User: A proline in a target strand, with a nanobody's aromatic rings gathered around it, marks this site on a GAF domain-containing protein from Herbidospora.

The target is: MSGPGVEFLLANVLQGVADLSGVDGAALRLLDDTDRLRMVGATDEDGWVLERAGCSALSVPLIEGREVIGELTLYTHERHEWSRSEVEKGARLGELVVVALEAMAGGRTESSASGQVR

The starting nanobody is: QVQLVESGGGLVQAGGSLRLSCAASGFTLSKYNVWWYRQAPGKEREWVAAIFSGTGVTWYADSVKGRFTISRDNAKNTVYLQMNSLKPEDTAVYYCNVLEYLEGGDAPRYWGQGTQVTVSA

Here is the predicted structure of the unmutated complex.
């Protein structure tokens, strides 16, 4: 398990995203080196409710430059129809999540764009 | 068998239009987020557009916004990419893919074989 500081920051960012969106939770997936999205954080224990009856999810691609690096998912535990304004807010929050991820990576190493520790 | 097949590529003059298809067999495409990517010779693969499951929300790269439209026909289990006002820089192999969300939250990606689009000056 990585240090508690990184996990704490992710949990707070995702809780903030959920609160600002007015949804029940949020989940973050990042692309790994095998072209798979891996769950790296969520606001609750199962982190994903796509297959649950009565749940709704809005997924937002996370873009860095011209590259998709992950996916932010906002979800409700009840059926919900997503308005255009909610979709736009989700997109803006996705951009903020990308900025936060870059800051977390930069905070661990000053010399690497990938965020690798020396 | 789970399969994605792109079609509809070809040669077109600049300013022209093409409609690409991404047809699925072996699974229900509308339950998945469907992505279009493209790769020009000597360049890295880049994202073009996506249509997300459930909501039907569409997303576009800045380079194609206003010219390309992604849509879904659930009866035909197919996603389309309508490409208008084509430019030579749109020349690429176009791929569709889906993410299969697994228990535990991971989502592997499944790619089609691609279809060539060539836009002549």
């Amino acid at each position: 398990m990585s240090g508690p500081g990184v996990e704490f920051l992710l949990a707070n960012v995702l809780q903030g995203v959920a609160d600002l969106s007015g949804v029940d939770g949020a989940a973050l997936r990042l692309l790994d080196d095998t072209d798979r999205l891996r769950m790296v954080g969520a606001t609750d224990e199962d982190g994903w409710v796509l297959e649950r009856a009565g749940c709704s999810a809005l997924s937002v691609p996370l873009i860095e430059g011209r590259e998709v690096i992950g996916e932010l998912t906002l979800y409700t535990h009840e059926r919900h129809e997503w308005s255009r304004s909610e979709v736009e807010k989700g997109a803006r929050l996705g951009e903020l999540v990308v900025v936060a991820l870059e800051a977390m990576a930069g905070g661990r190493t000053e010399s690497s764009a990938s965020g690798q520790v020396r | 068998q789970v399969q994605l097949v792109e079609s509809g590529g070809g040669l077109v003059q600049a300013g022209g239009s093409l409609r690409l298809s991404c047809a699925a067999s072996g699974f229900t495409l509308s339950k998945y987020n469907v992505w279009w990517y493209r790769q020009a010779p000597g360049k890295e693969r880049e994202w073009v557009a996506a249509i997300f499951s459930g909501t039907g929300v569409t997303w576009y790269a800045d380079s194609v916004k206003g010219r390309f439209t992604i849509s879904r026909d659930n009866a035909k289990n197919t996603v389309y990419l309508q490409m208008n006002s084509l430019k030579p820089e749109d020349t690429a192999v176009y791929y569709c893919n889906v993410l299969e969300y697994l228990e535990g939250g991971d989502a592997p990606r499944y790619w089609g074989q691609g279809t060539q689009v060539t836009v002549s000056a």

How do they meet?

Reply: All structures and outcomes here are computed predictions, and none is confirmed by experiment. With each chain numbered sequentially rather than by an antibody scheme, that proline is target Pro61, covered by binder Trp35, Phe52 and Trp59. The binder's CDR3 runs along target Asp35 to Met39, while binder Asn33 and Tyr101 hydrogen-bond to target Glu71. This design is the reference until a trial improves on it.

User: What does Phe52→His in the binder's CDR2 do?

Reply: It gives a predicted loss. Phenylalanine lies against target Ser59, Val60 and Pro61, whereas the histidine variant has no reliable placement. A more polar ring may suit that strand less well.

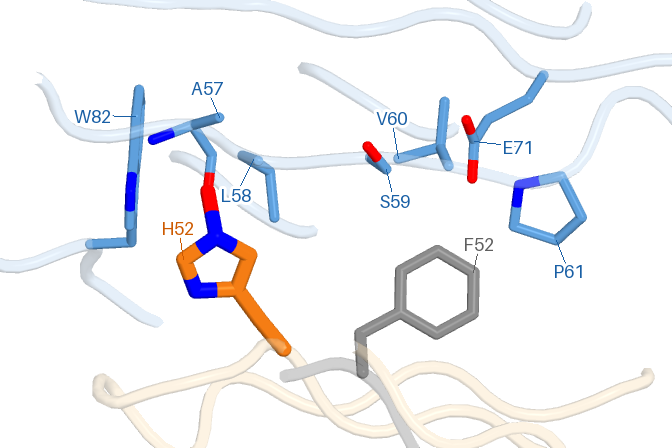
Phe52→His near target Ser59, Val60 and Pro61, with the old side chain gray, the new one orange and the target's residues blue. These views use one predicted model apiece and draw its polar contacts as dashes; the text goes by what most predictions agree on, which may be fewer bonds.

User: And Thr55→Met, also in CDR2?

Reply: This underperforms in silico. Threonine only grazes target Ala57, Leu58 and Trp82, and with methionine the binding mode becomes uncertain. There may be little room for a long side chain.

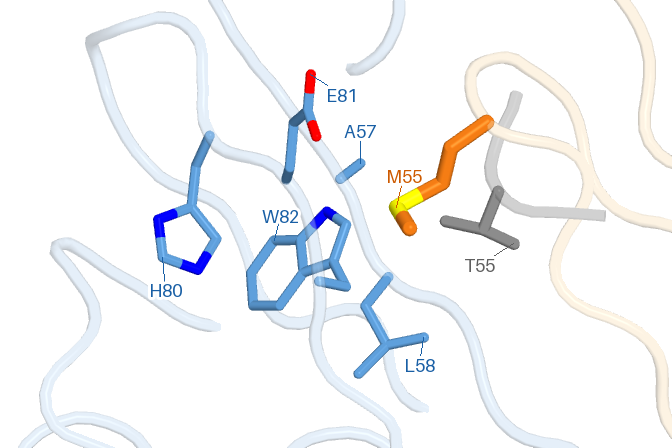
Thr55→Met beside target Ala57, Leu58 and Trp82.

User: What about Asn33→Arg in CDR1?

Reply: The result is a predicted loss. Asparagine hydrogen-bonds to target Glu71. Arginine could in principle pair with that acid, but no dependable complex emerges, perhaps because it is too long.

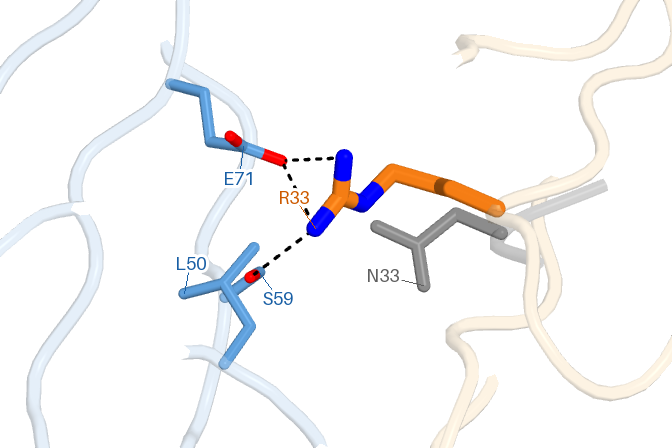
Asn33→Arg near target Ser59 and Glu71.

User: How does Trp59→Val in CDR2 fare?

Reply: It underperforms the reference in silico. Tryptophan spans target Val60 and Pro61 on the strand and Val87 and Ala91 on a helix. The variant's placement is unclear, and valine probably cannot cover both surfaces.

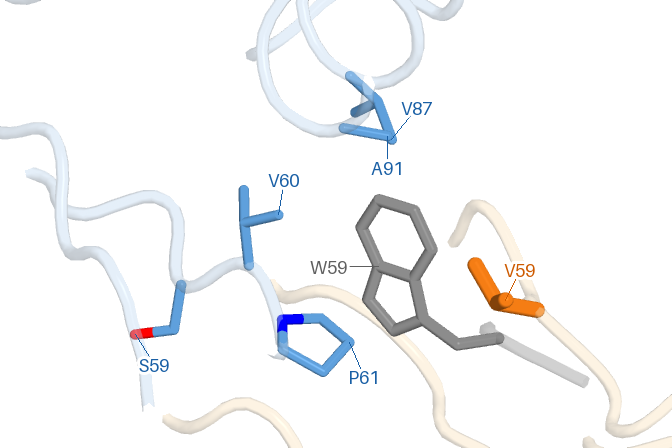
Trp59→Val facing target Val60, Pro61, Val87 and Ala91.

User: And Val57→Leu in the same loop?

Reply: A loss is predicted. Valine rests on target Val87, while the leucine variant cannot be placed with confidence. Both residues are hydrophobic, so shape is the likelier cause.

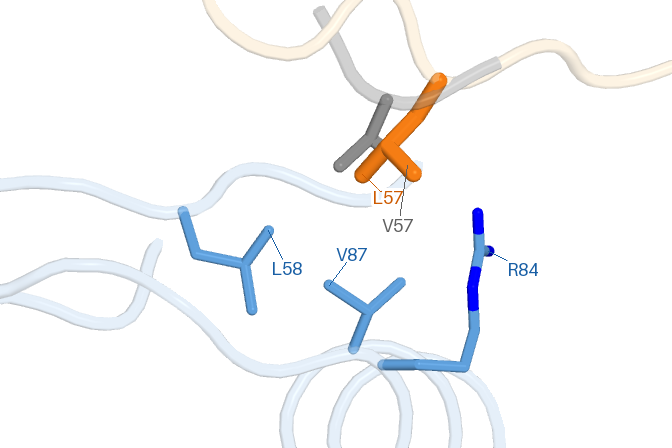
Val57→Leu near target Leu58 and Val87.

User: What of Val57→Ile?

Reply: It comes out about level in silico, so the reference keeps valine. Isoleucine preserves the contact with target Val87. Like valine, and unlike leucine, it branches next to the backbone, which may be the shape this position prefers.

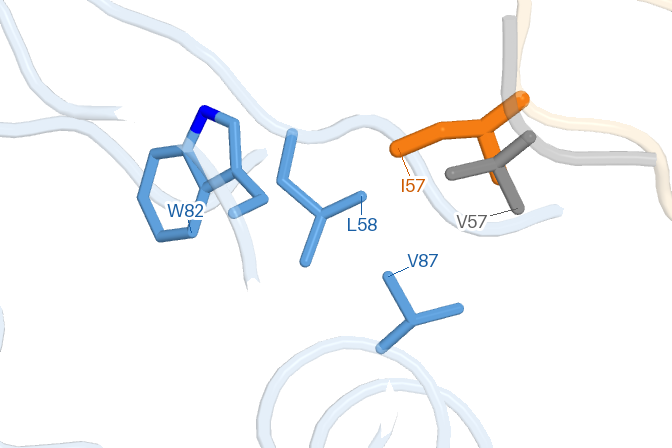
Val57→Ile near target Leu58, Trp82 and Val87.

User: What happens with Trp59→Arg?

Reply: The predicted loss is large. Tryptophan's ring covers the nonpolar patch around target Pro61 and Val87, and the arginine variant finds no convincing fit. Burying a charge there would probably be costly.

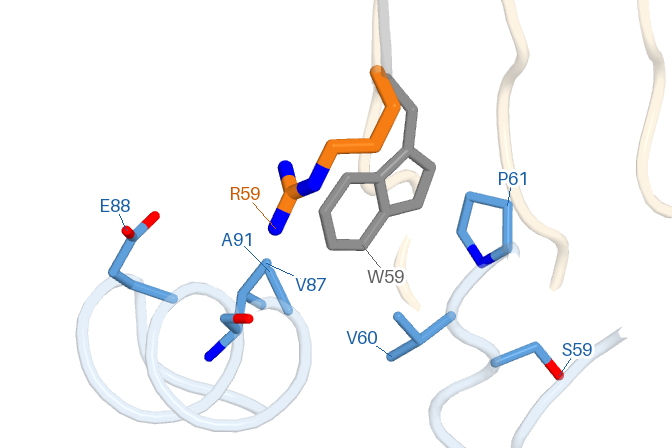
Trp59→Arg, laid onto the earlier design's pose, near target Pro61, Val87 and Glu88.

User: And Phe52→Trp?

Reply: It underperforms by a wide margin in silico. Phenylalanine fits against target Ser59 to Pro61, but tryptophan leaves the complex poorly defined. The bigger ring may crowd the strand.

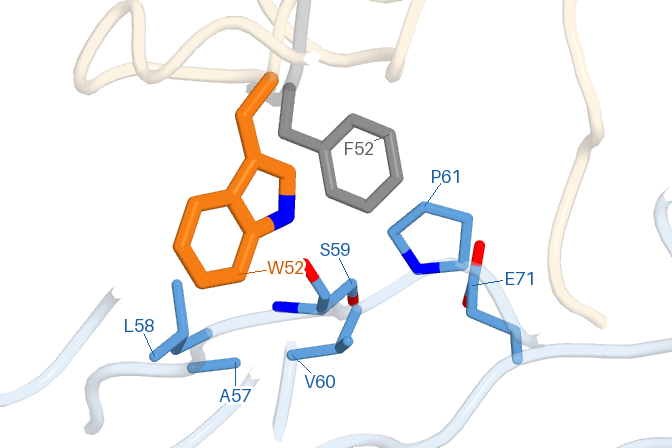
Phe52→Trp, laid onto the earlier design's pose, near target Ser59, Val60 and Pro61.

User: What about Asn33→Thr together with Trp59→Leu?

Reply: The pair brings a large predicted loss. It replaces both a hydrogen-bond partner of target Glu71 and the ring over target Pro61 and Val87. No trustworthy arrangement results, and the two effects cannot be separated.

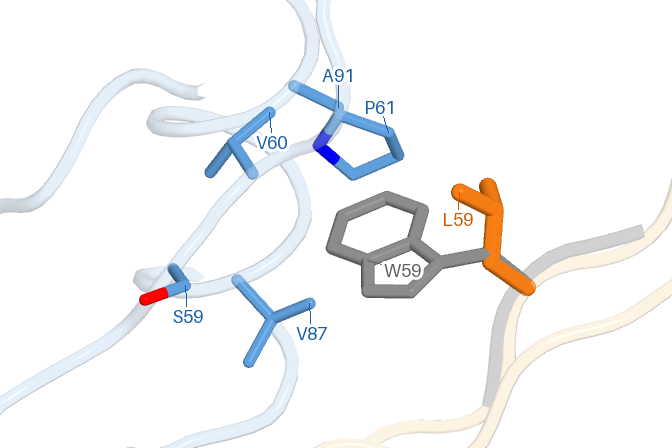
Trp59→Leu, laid onto the earlier design's pose, near target Pro61, Val87 and Ala91.

User: And Trp59→Ile alone?

Reply: This underperforms heavily in silico. Tryptophan bridges the target's strand and helix, while the isoleucine variant has no settled position. Taken with the valine result, this suggests that hydrophobicity is not enough without the broad ring.

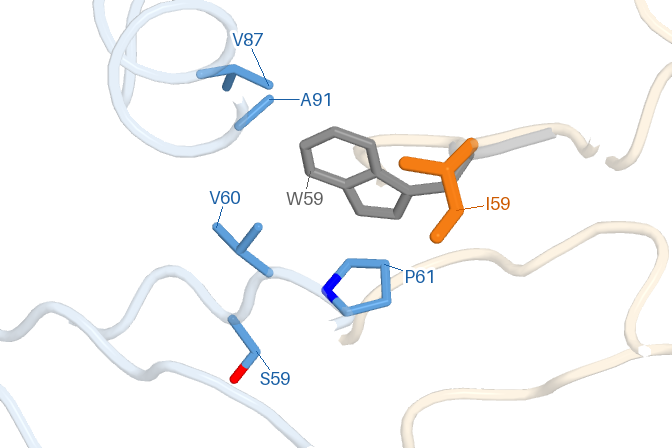
Trp59→Ile, laid onto the earlier design's pose, near target Val60, Pro61 and Val87.

User: What does Thr55→Ser do?

Reply: It yields a predicted gain and becomes the reference. Serine still brushes target Ala57 and Trp82, but no longer Leu58. Elsewhere, binder Trp47 now meets target Pro61, and binder Trp59 hydrogen-bonds to the backbone of target Ser59. Dropping a methyl group may let these residues settle closer.

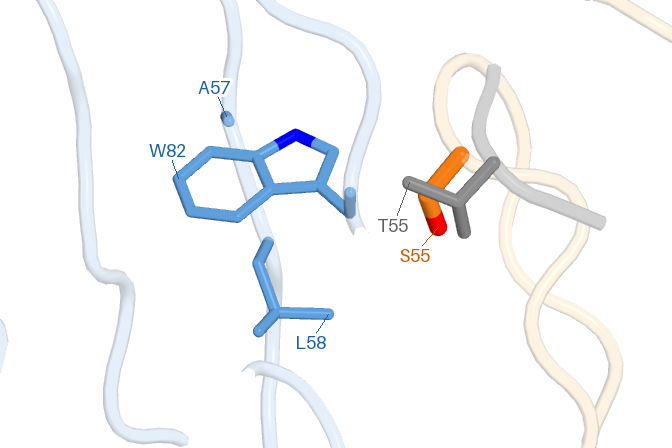
Thr55→Ser beside target Ala57, Leu58 and Trp82.

User: How do Leu102→Phe and Asp106→Asn in CDR3 fare?

Reply: Together they cause a large predicted loss. Leucine skims target Arg36 and Trp48, while aspartate lies against target Arg36 and Arg38 and hydrogen-bonds to the Met39 backbone. The variant's contacts are uncertain. Removing a negative charge beside arginines could hurt, but so could the added ring.

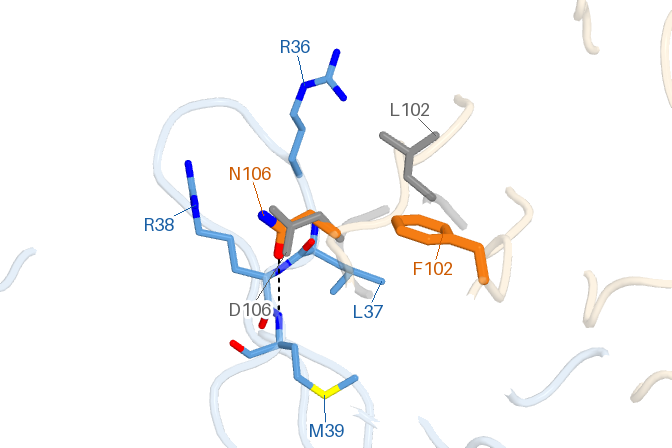
Asp106→Asn and Leu102→Phe with target Arg36, Leu37, Arg38 and Met39.

User: And Phe52→Asn with Val57→Ile?

Reply: This outperforms the reference in silico, and both edits carry forward. Asparagine gives up the ring's contact with target Pro61 but hydrogen-bonds to the backbone of target Ser59. Isoleucine, like valine in the reference, touches target Leu58 and Val87. Binder Asn33 also gains a hydrogen bond to target Ser59, though some packing on target Asp35 and Arg36 goes. Isoleucine's earlier neutral result points toward asparagine, but that trial lacked binder Ser55, so the credit stays with the pair.

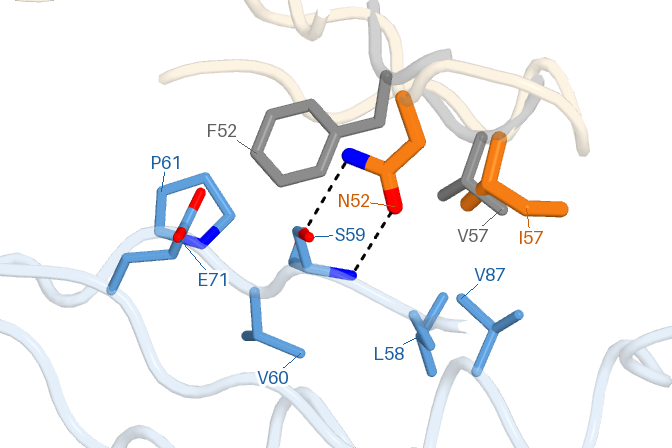
Phe52→Asn and Val57→Ile near target Leu58, Ser59, Pro61 and Val87.

User: What about Lys31→Asp in CDR1?

Reply: A large loss is predicted. Lysine has no consistent contact with the target, yet the aspartate variant lacks a reliable binding mode. The contacts do not explain this.

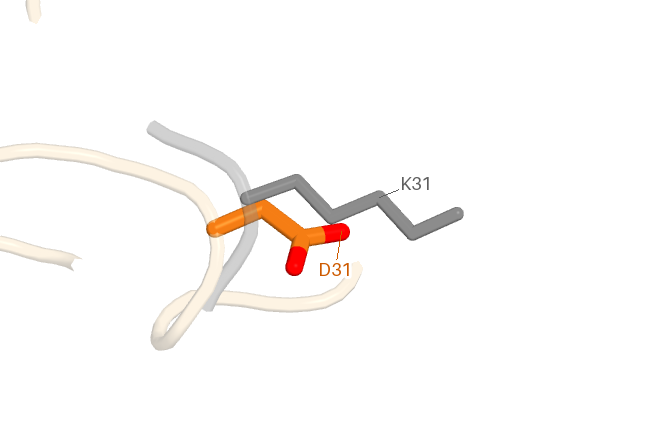
Lys31→Asp, with no target residue close enough to be drawn.

User: And Asn52→Tyr with Gly104→Val in CDR3?

Reply: The combination falls far short of the reference in silico. Tyrosine keeps the bond to the target Ser59 backbone and reaches target Leu58 and Val87. Valine meets target Trp48 and Val49, where glycine only grazed Met39. However, binder Asn33 loses its bond to target Glu71, and binder Trp35 leaves target Val68. Added bulk from either edit may shift the interface.

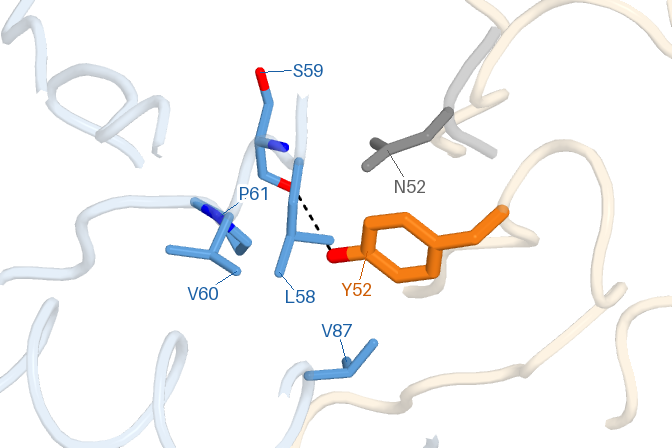
Asn52→Tyr near target Leu58, Ser59 and Val87.

User: What does Tyr101→Trp in CDR3 do?

Reply: It produces a large predicted loss. Tyrosine sits against target Arg29, Leu50 and Glu71 and hydrogen-bonds to that glutamate. Tryptophan is wider and lacks the hydroxyl, which may be why the variant has no clear placement.

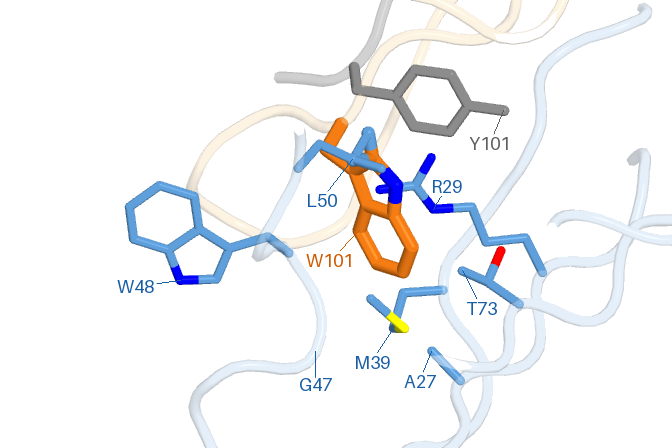
Tyr101→Trp near target Arg29, Trp48 and Leu50.

User: And Leu99→Phe in that loop?

Reply: This is a predicted gain, and it joins the reference. Leucine touches target Leu37, while phenylalanine keeps that contact and extends to target Leu31. The ring seems to fill this hydrophobic patch more completely.

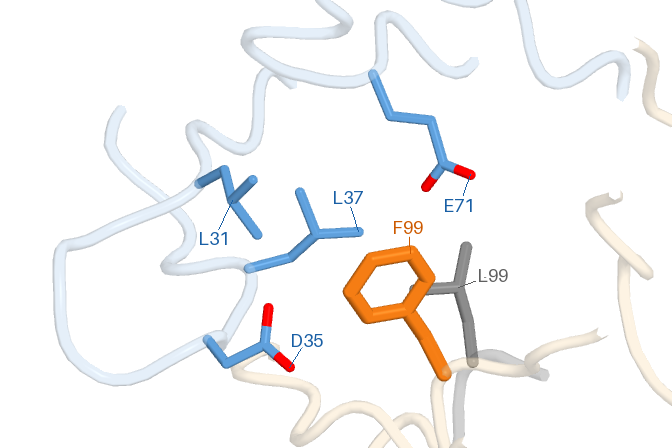
Leu99→Phe near target Leu31 and Leu37.

User: How about Asn52→Arg?

Reply: It underperforms sharply in silico. Arginine leans on target Leu58 and gives up asparagine's bond to the target Ser59 backbone. Binder Asn33 and Trp59 also lose their bonds to that serine, suggesting that the long side chain disrupts a shared network.

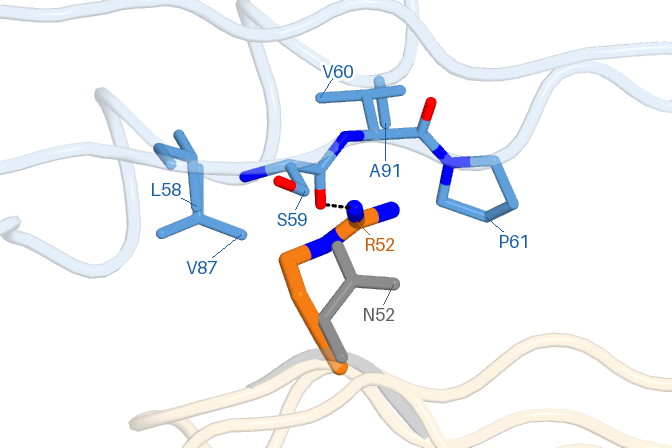
Asn52→Arg, with the old binder laid onto the new pose, near target Leu58 and Ser59.

User: What about Ser55→Thr with Phe99→Asp?

Reply: The outcome is a large predicted loss. Threonine, like serine, makes only glancing contact around target Ala57 and Trp82. Aspartate still touches target Leu37 but loses Leu31 and puts a negative charge near target Glu71, whose bond to binder Tyr101 disappears. Repulsion is a plausible cause, although threonine also undoes an earlier favorable edit.

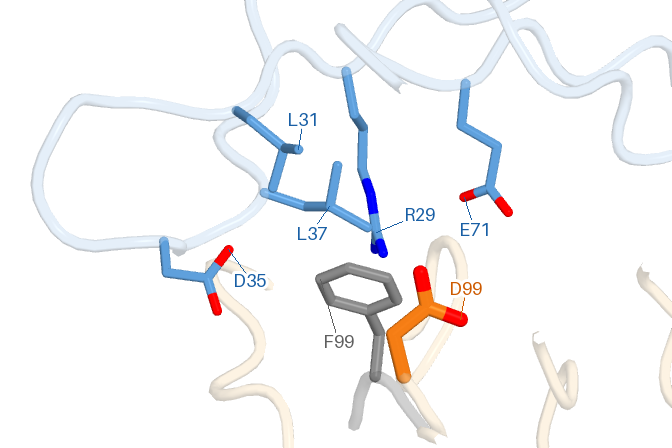
Phe99→Asp near target Leu31, Leu37 and Glu71.

User: Which design comes out best overall?

Reply: The one carrying Phe52→Asn, Thr55→Ser, Val57→Ile and Leu99→Phe. It far outperforms the start in silico, and its interface is confidently predicted.

Its sequence is: QVQLVESGGGLVQAGGSLRLSCAASGFTLSKYNVWWYRQAPGKEREWVAAINSGSGITWYADSVKGRFTISRDNAKNTVYLQMNSLKPEDTAVYYCNVFEYLEGGDAPRYWGQGTQVTVSA

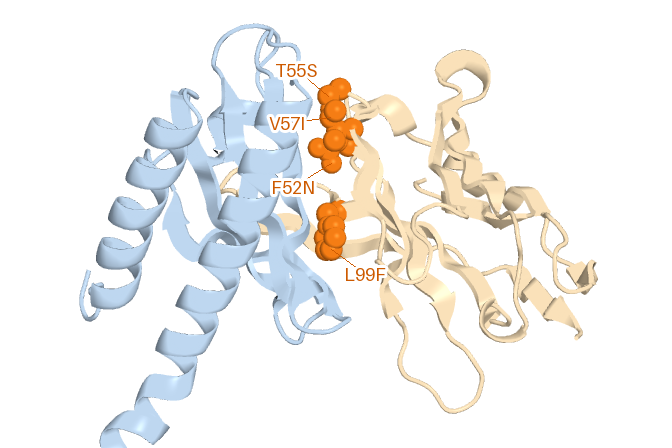
The whole final complex, with the target pale blue, the binder pale orange and the side chains that differ from the start as orange spheres.

User: So what does this target want from a binder?

Reply: The predictions favor broad hydrophobic cover beside closely fitted hydrogen bonds. Binder Trp59 bridges target Pro61 and the helix bearing Val87, helped by a beta-branched residue at binder position 57. Binder Phe99 covers target Leu31 and Leu37. Framework Trp35 and Trp47 of the binder lie over target Pro61 and Val68, though no trial tests them.

On the polar side, they favor short asparagines at binder positions 33 and 52 around target Ser59, a small serine at binder position 55, and binder Asn33 and Tyr101 bonded to target Glu71. In CDR3, the favored design keeps Asp106 beside the target's arginines and Arg109 paired with target Asp35.

They disfavor replacing binder Trp59 or Tyr101, putting long side chains at binder positions 33 or 55, using arginine or tryptophan at 52 or leucine at 57, and probably placing an acid near target Glu71. They also favor lysine over aspartate at binder position 31, despite its lack of a steady contact.